# A nanobody against a protein adenylyltransferase, residue by residue

The target is a protein adenylyltransferase, or possibly one domain of it: MTIPHIAIPRNKIVEFCRKWQIRELALFGSVLRDDFRPDSDIDVLVTFREEAKHTLFDLVHMEKELKEIFGREVDIVSRRGIESSRNYIRRNAILSSAEAVYAA

The starting binder is a nanobody: EVQLVESGGGLVQPGRSLTLSCAASGFTLSNYHMGWYRQAPGKQRELVAAIRGSRADYADSVKGRFTISRDNAKNSIYLQMNSLRPEDTALYYCAADLELGSFLKYWGQGTQVTVSS

On one side of the site, a target helix presents the hydrophobic L56, F57, L59 and V60 to the nanobody's framework and its three binding loops, the CDRs. On the other, CDR3 reaches a target strand carrying V77 and S78, helical residues including I82, R90 and I94, and a polar loop around S85.

Every structure and outcome here is computed, and none comes from a measurement. Numbering runs sequentially along each chain, without an antibody scheme. Residues belong to the binder unless marked as the target's, and each variant is compared with the working design, the best one so far.

## CDR2 and the target's T55–F57 stretch

R55 in CDR2 rests against target T55. Would R55N hurt how the binder sticks? Yes, it is predicted to hurt badly. No reliable bound structure emerges, so the cause is uncertain, but asparagine may be too short to replace arginine's reach.

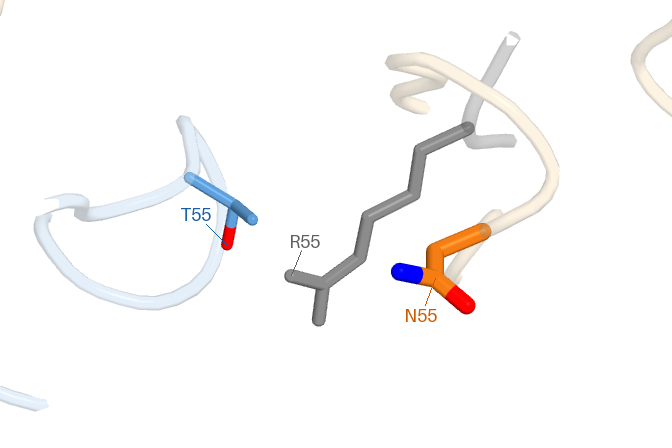
R55N beside target T55, with the old side chain in gray, the new one in orange and target residues in blue. Throughout, dashed lines are the polar contacts of just the one model drawn; the text goes by what most predictions agree on, which may be fewer bonds.

A59 touches the ring of target F57. Can you order A59I without worrying about losing binding? Yes, predicted binding holds steady. Isoleucine meets the same ring, and E99 gains a salt bridge to target R80, but there is no net benefit and alanine stays.

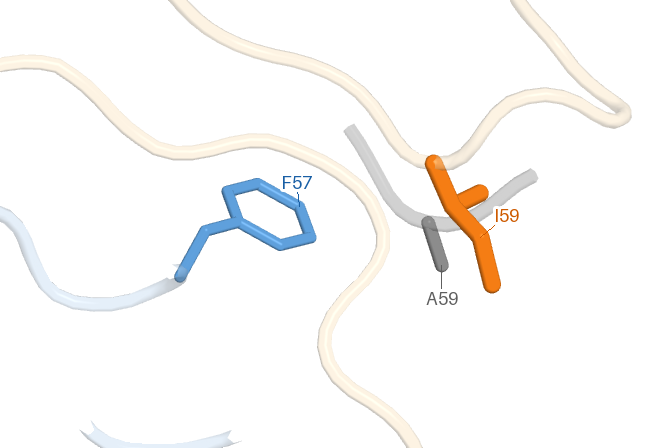
A59I next to target F57.

G35 in CDR1 grazes target L56, while D57 lies against target F57. What is the impact of G35K+D57E? Strongly negative, most likely. The complex cannot be placed with confidence. Lysine may not fit where glycine sat, though the longer glutamate could also be responsible.

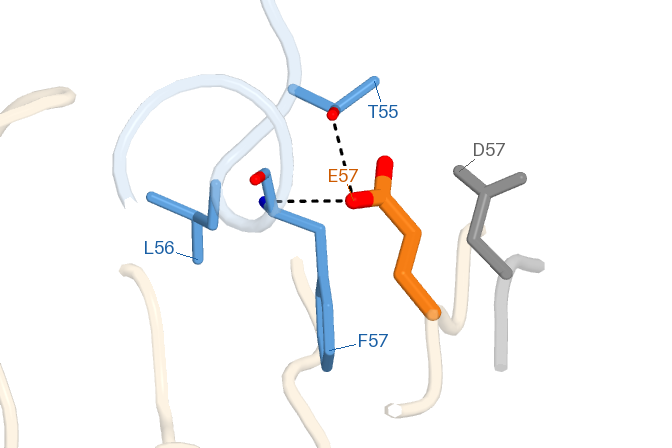
D57E with target T55, L56 and F57.

## Along CDR3

L104 brushes target S85, and K105 has no consistent partner. Is L104P+K105R likely to gain or lose affinity? It is predicted to lose a great deal, and no dependable binding arrangement appears. Proline restricts the backbone and removes a hydrogen-bond donor, which could distort CDR3, but this pair alone cannot assign blame.

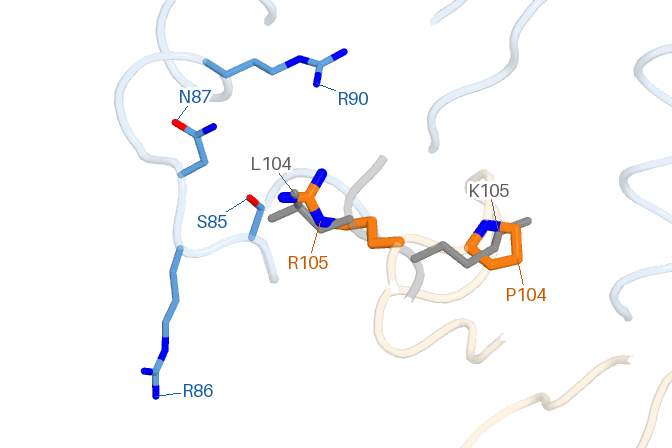
L104P+K105R laid onto the earlier design's pose, near target S85, R86, N87 and R90.

L100 nestles against target H54, T55 and L56, and its backbone hydrogen-bonds to target S78. Is the L100I variant a stronger binder than the working design? Yes, it is predicted to be stronger, and L100I is carried forward.

Isoleucine keeps the hydrogen bond and touches target T55, L56 and now L59. It is the same size as leucine but branches closer to the backbone, a shape that may suit this hydrophobic patch better.

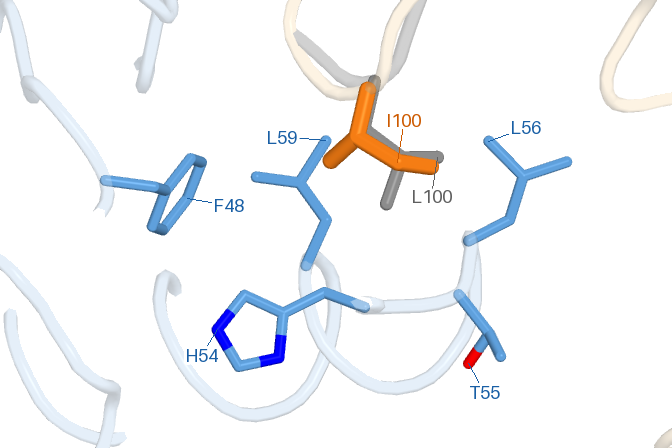
L100I among target F48, H54, T55, L56 and L59.

K105 now just reaches target L56. How does K105R alone affect the thermodynamic favourability of binding? It is essentially unaffected in the prediction, so lysine stays. Arginine keeps the charge and the glancing contact, while S102 loses touch with target G81. This points toward proline as the trouble in L104P+K105R.

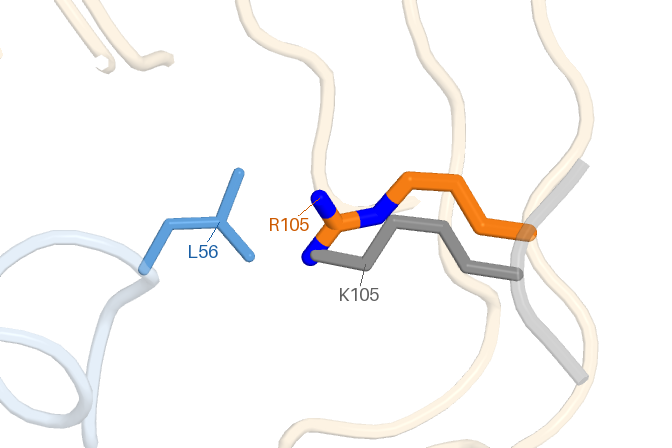
K105R near target L56.

## The target's L56 helix and S78 strand

H33 in CDR1 leans on target L56. Would H33K hurt binding? Yes, a large loss is predicted. There is no trustworthy complex to inspect, but a flexible, charged lysine plausibly covers leucine less well than histidine's flat ring does.

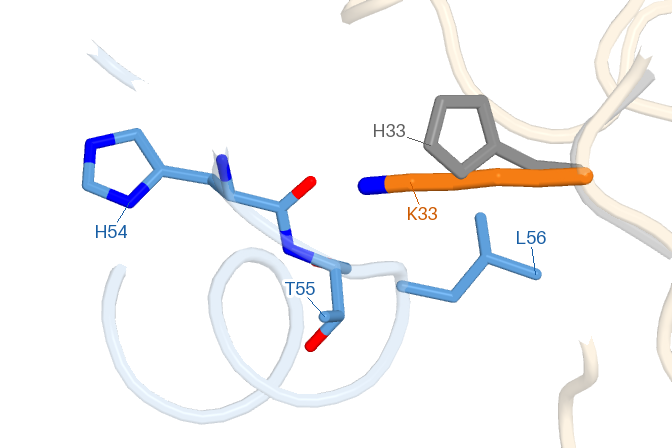
H33K laid onto the earlier design's pose, beside target H54, T55 and L56.

G101 in CDR3 makes a backbone-to-backbone hydrogen bond with target S78. Can you order G101N without risking binding? No, binding is expected to drop.

Asparagine touches target G81 instead of making that bond, and I100 comes away from target T55 and L56. H33 gains a hydrogen bond to the backbone of target H54, and R55 a salt bridge to target D58, but R52 ends up near the like-charged target R80. Adding a side chain seems to shift the loop out of place.

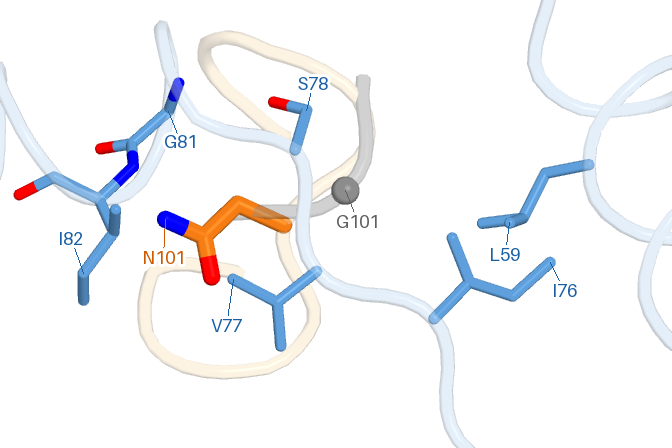
G101N with target L59, I76, V77, S78, G81 and I82.

How would you describe the impact of G101R, at the same glycine paired with target S78? Very negative, most likely. The bound arrangement becomes uncertain, perhaps because a long, charged side chain cannot fit where two backbones approach so closely.

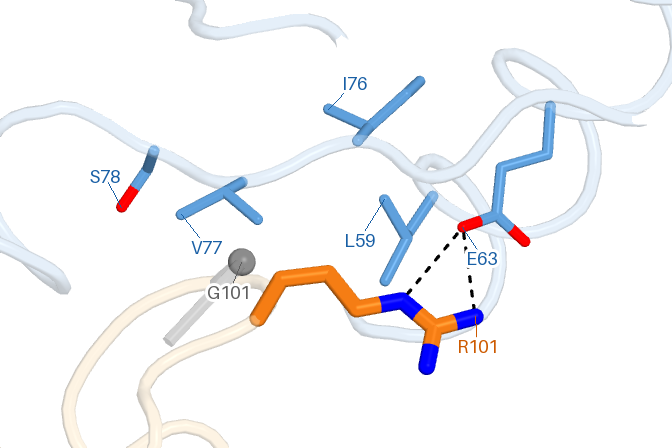
G101R with target L59, E63, I76, V77 and S78.

M34 skims target L56, and A59 contacts target F57. Should M34E+A59W gain or lose affinity? It is predicted to lose. Both positions keep their partners, so the contacts do not explain the drop. Position 34 usually faces a nanobody's core, where a charge would be costly, but tryptophan's bulk could matter too.

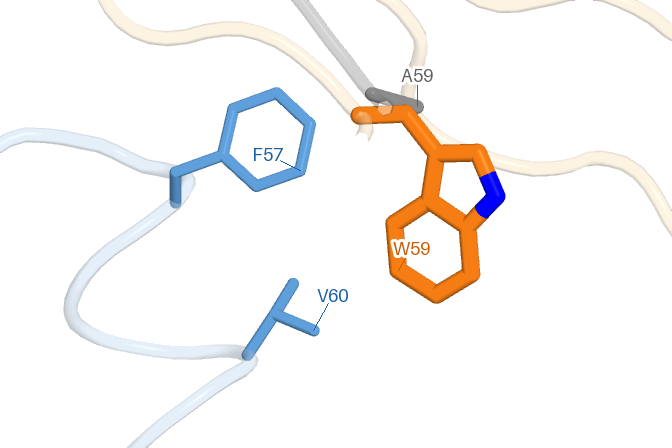
A59W beside target F57 and V60.

G35 and Y58 make only faint contact with target L56 and F57, respectively. Does G35E+Y58A bind more strongly than the working design? No, it is predicted to be far weaker, with no convincing docked structure. A charge near the target's leucine, the loss of the tyrosine ring, or both could be responsible.

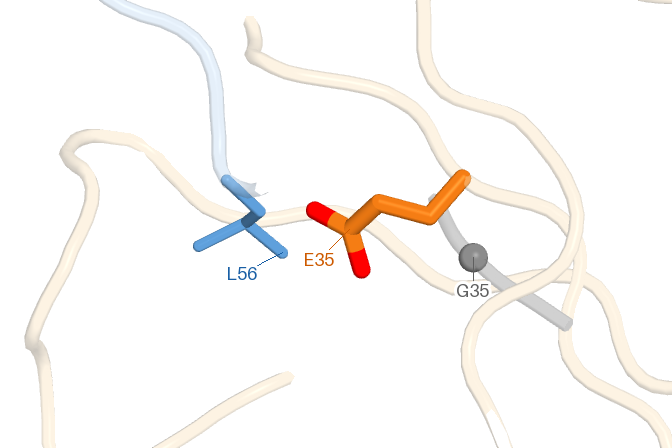
G35E near target L56.

Back at G101, the backbone partner of target S78, what does G101H do to the favourability of binding? It goes down in the prediction.

Histidine touches target L59 and I76 and hydrogen-bonds to target E63 and the backbone of target I76. However, the bond to target S78 disappears, and I100 again leaves target T55 and L56. The new contacts apparently are worth less than those they displace.

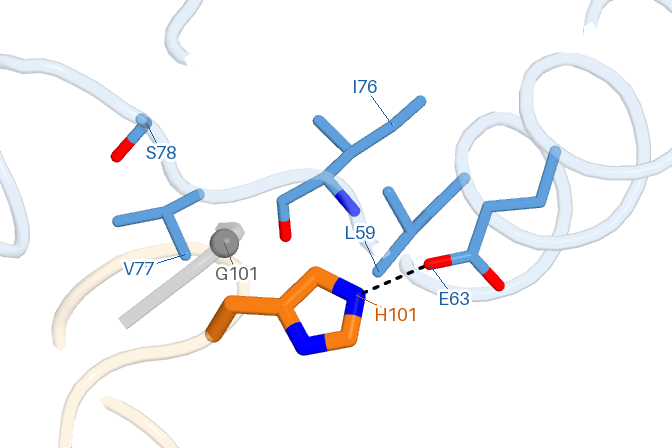
G101H with target L59, E63, I76, V77 and S78.

## Around the target's I82 and S85

F103 sits among target V77, I82, R90 and I94, while G35 lies at the edge of target L56. Would G35K+F103Y hurt binding? Yes, it is predicted to hurt severely, leaving the binder's placement unresolved.

Tyrosine's hydroxyl may be unwelcome in a largely hydrophobic pocket. Every variant with a charge at position 35 has also fared very poorly, but none isolates that change.

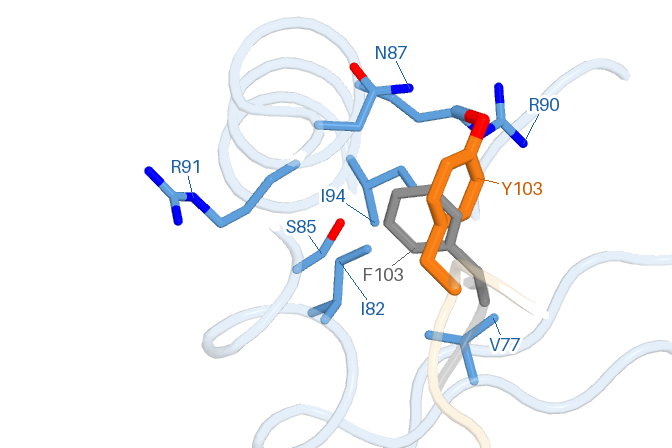
F103Y among target V77, I82, S85, N87, R90, R91 and I94.

L104 has no lasting target contact in the working design. Can you order L104E without fear of losing binding? Yes, binding is expected to improve, and L104E joins the working design.

Glutamate rests against target S85 and hydrogen-bonds to it, although S102 loses contact with target G81. A carboxylate can accept a hydrogen bond where leucine's side chain cannot, which probably suits this polar loop.

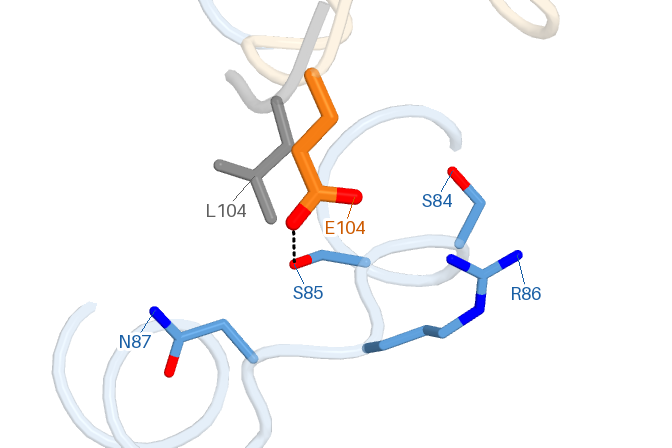
L104E beside target S84, S85, R86 and N87.

R55 still lies against target T55, and G101 still pairs with target S78. What impact does R55T+G101I have? A large negative one, most likely.

Threonine finds no steady partner, and I101 trades the backbone bond for contact with target V77 and G81. I100 loses target T55 and L56, and framework L47 loses target V60. Both replaced positions have been sensitive on their own, so either could contribute.

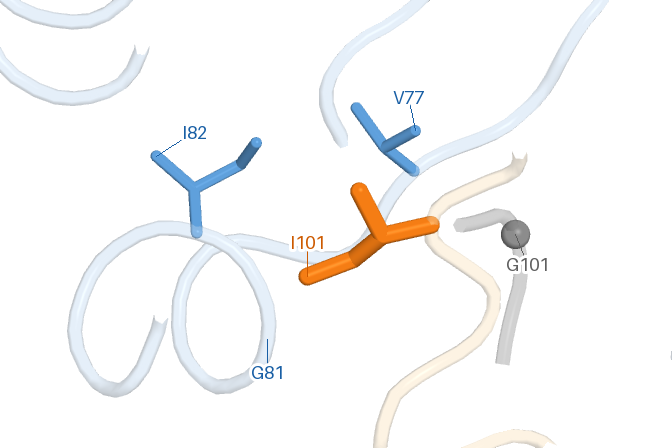
G101I near target V77, G81 and I82, with the old binder laid onto the new pose.

## The patch around target L56 and L59

D97 touches target L56, and I100 spans target H54, T55, L56 and L59. Is D97P+I100L likely to gain or lose affinity? A heavy loss is predicted.

Proline makes no consistent contact. L100 keeps the backbone bond to target S78 but exchanges target T55 for F48. Undoing L100I probably costs something, and proline may also bend the base of CDR3 unfavourably.

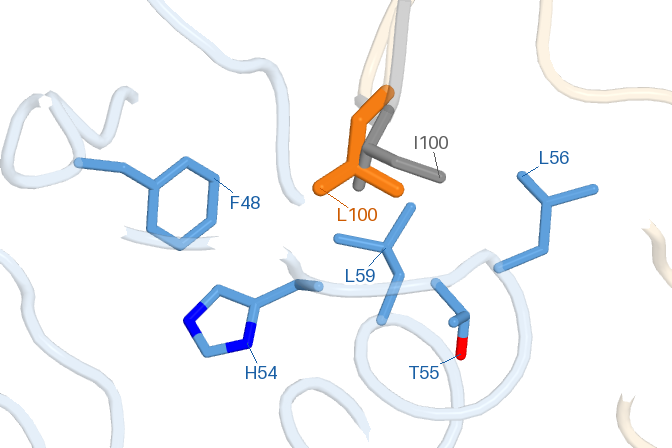
I100L among target F48, H54, T55, L56 and L59.

With D97 against target L56 and K105 lacking a steady partner, is D97L+K105R a stronger binder than the working design? Yes, it is modelled as stronger, and both replacements are kept.

L97 lies against target L56, R105 grazes target L59, and I100 gains contact with target F48. Leucine is a more natural neighbour for another leucine than a charged aspartate is. Since K105R alone made little difference in an earlier design, D97L is the likelier contributor, though it is never tested alone.

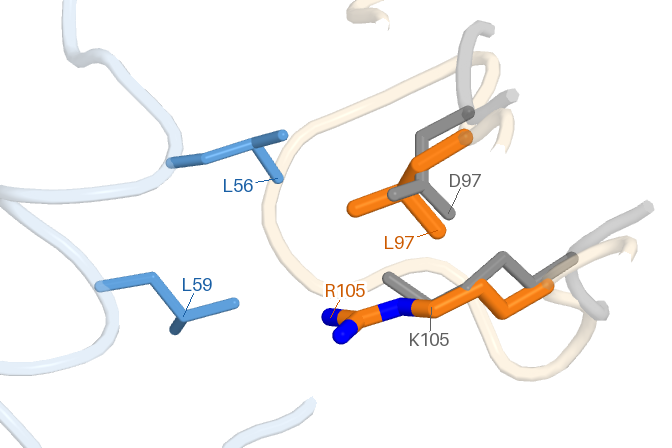
D97L+K105R beside target L56 and L59.

I100 now covers target F48, H54, T55, L56 and L59, and both it and G101 hydrogen-bond to target S78. How does I100L+G101I affect the favourability of binding? It is computed to fall sharply.

L100 retains a backbone bond to target S78 but otherwise holds only target F48 and L59. I101 loses its bond and touches target G81, while F103 loses a contact with target S85. The pattern resembles other replacements of G101, though the return to leucine may add to the damage.

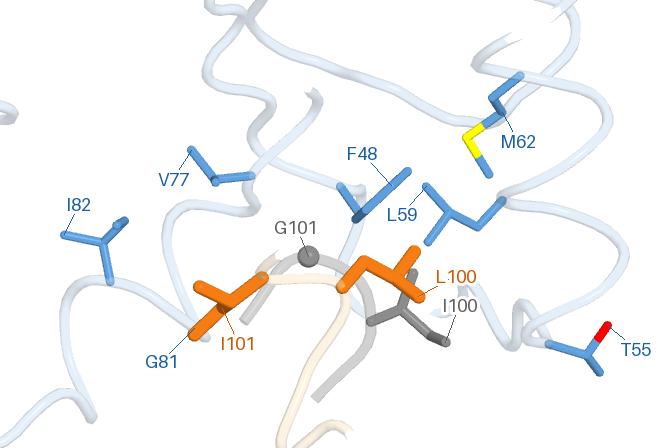
I100L+G101I with target F48, T55, L59, M62, V77, G81 and I82.

H33 still rests on target L56. Would H33N hurt how the binder sticks? Yes, it is predicted to hurt greatly.

Asparagine only skims target H54 and L56. A50 loses target L56, I100 loses target F48, and F103 loses target S85. R52 gains contact with target K53 and a hydrogen bond to the backbone of target H54, and R55 forms a salt bridge with target D58, but these apparently cannot compensate. Together with H33K, this suggests that the ring helps seat the binder.

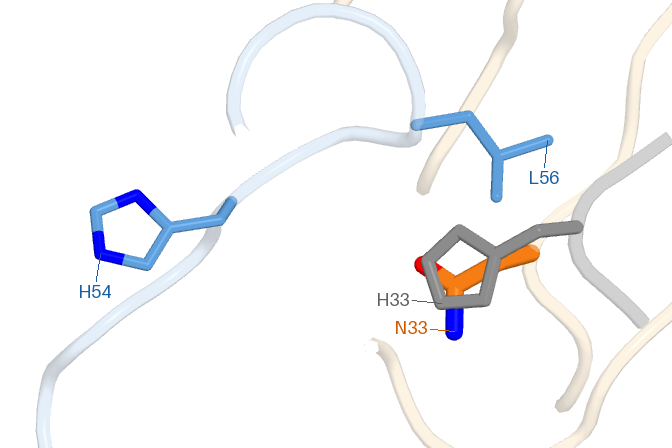
H33N beside target H54 and L56.

## The interface as a whole

The best design carries D97L+L100I+L104E+K105R and is predicted to bind far better than the starting nanobody, with a confidently modelled interface.

Its sequence is: EVQLVESGGGLVQPGRSLTLSCAASGFTLSNYHMGWYRQAPGKQRELVAAIRGSRADYADSVKGRFTISRDNAKNSIYLQMNSLRPEDTALYYCAALLEIGSFERYWGQGTQVTVSS

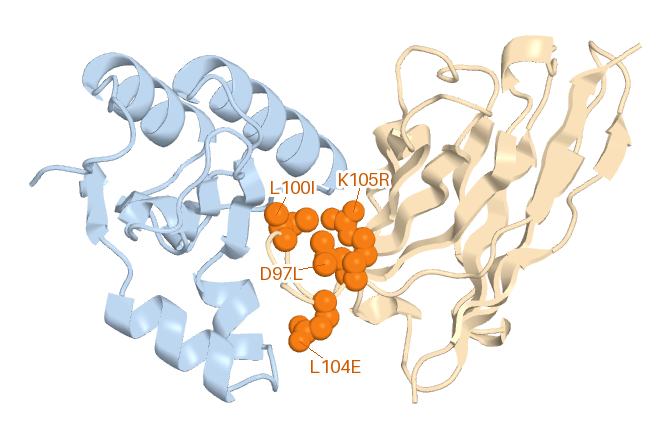
The final complex, with the target in pale blue, the binder in pale orange and side chains that differ from the start as orange spheres.

The predictions favor a mostly nonpolar surround for target L56 and F57, supplied by H33, L47, A50, A59, L97 and I100. Position 100 prefers isoleucine to leucine, position 97 appears to suit leucine, and position 33 does much better with histidine than with lysine or asparagine. Position 59 accepts alanine or isoleucine, while position 55 favors a long arginine against target T55.

Across the site, they favor glycine at 101 for backbone pairing with target S78, and glutamate at 104 for a hydrogen bond to target S85. F103 fills the pocket by target V77, I82 and I94, although it is never varied alone. Position 105 takes either lysine or arginine.

The clearest things to avoid are a sizeable side chain at 101 and the loss of the ring at 33. Charges at 35 and prolines at 97 or 104 also look risky, on the evidence of paired replacements only. New polar contacts appear to help predicted binding only when the packing around target L56 and the backbone pairing with target S78 stay intact.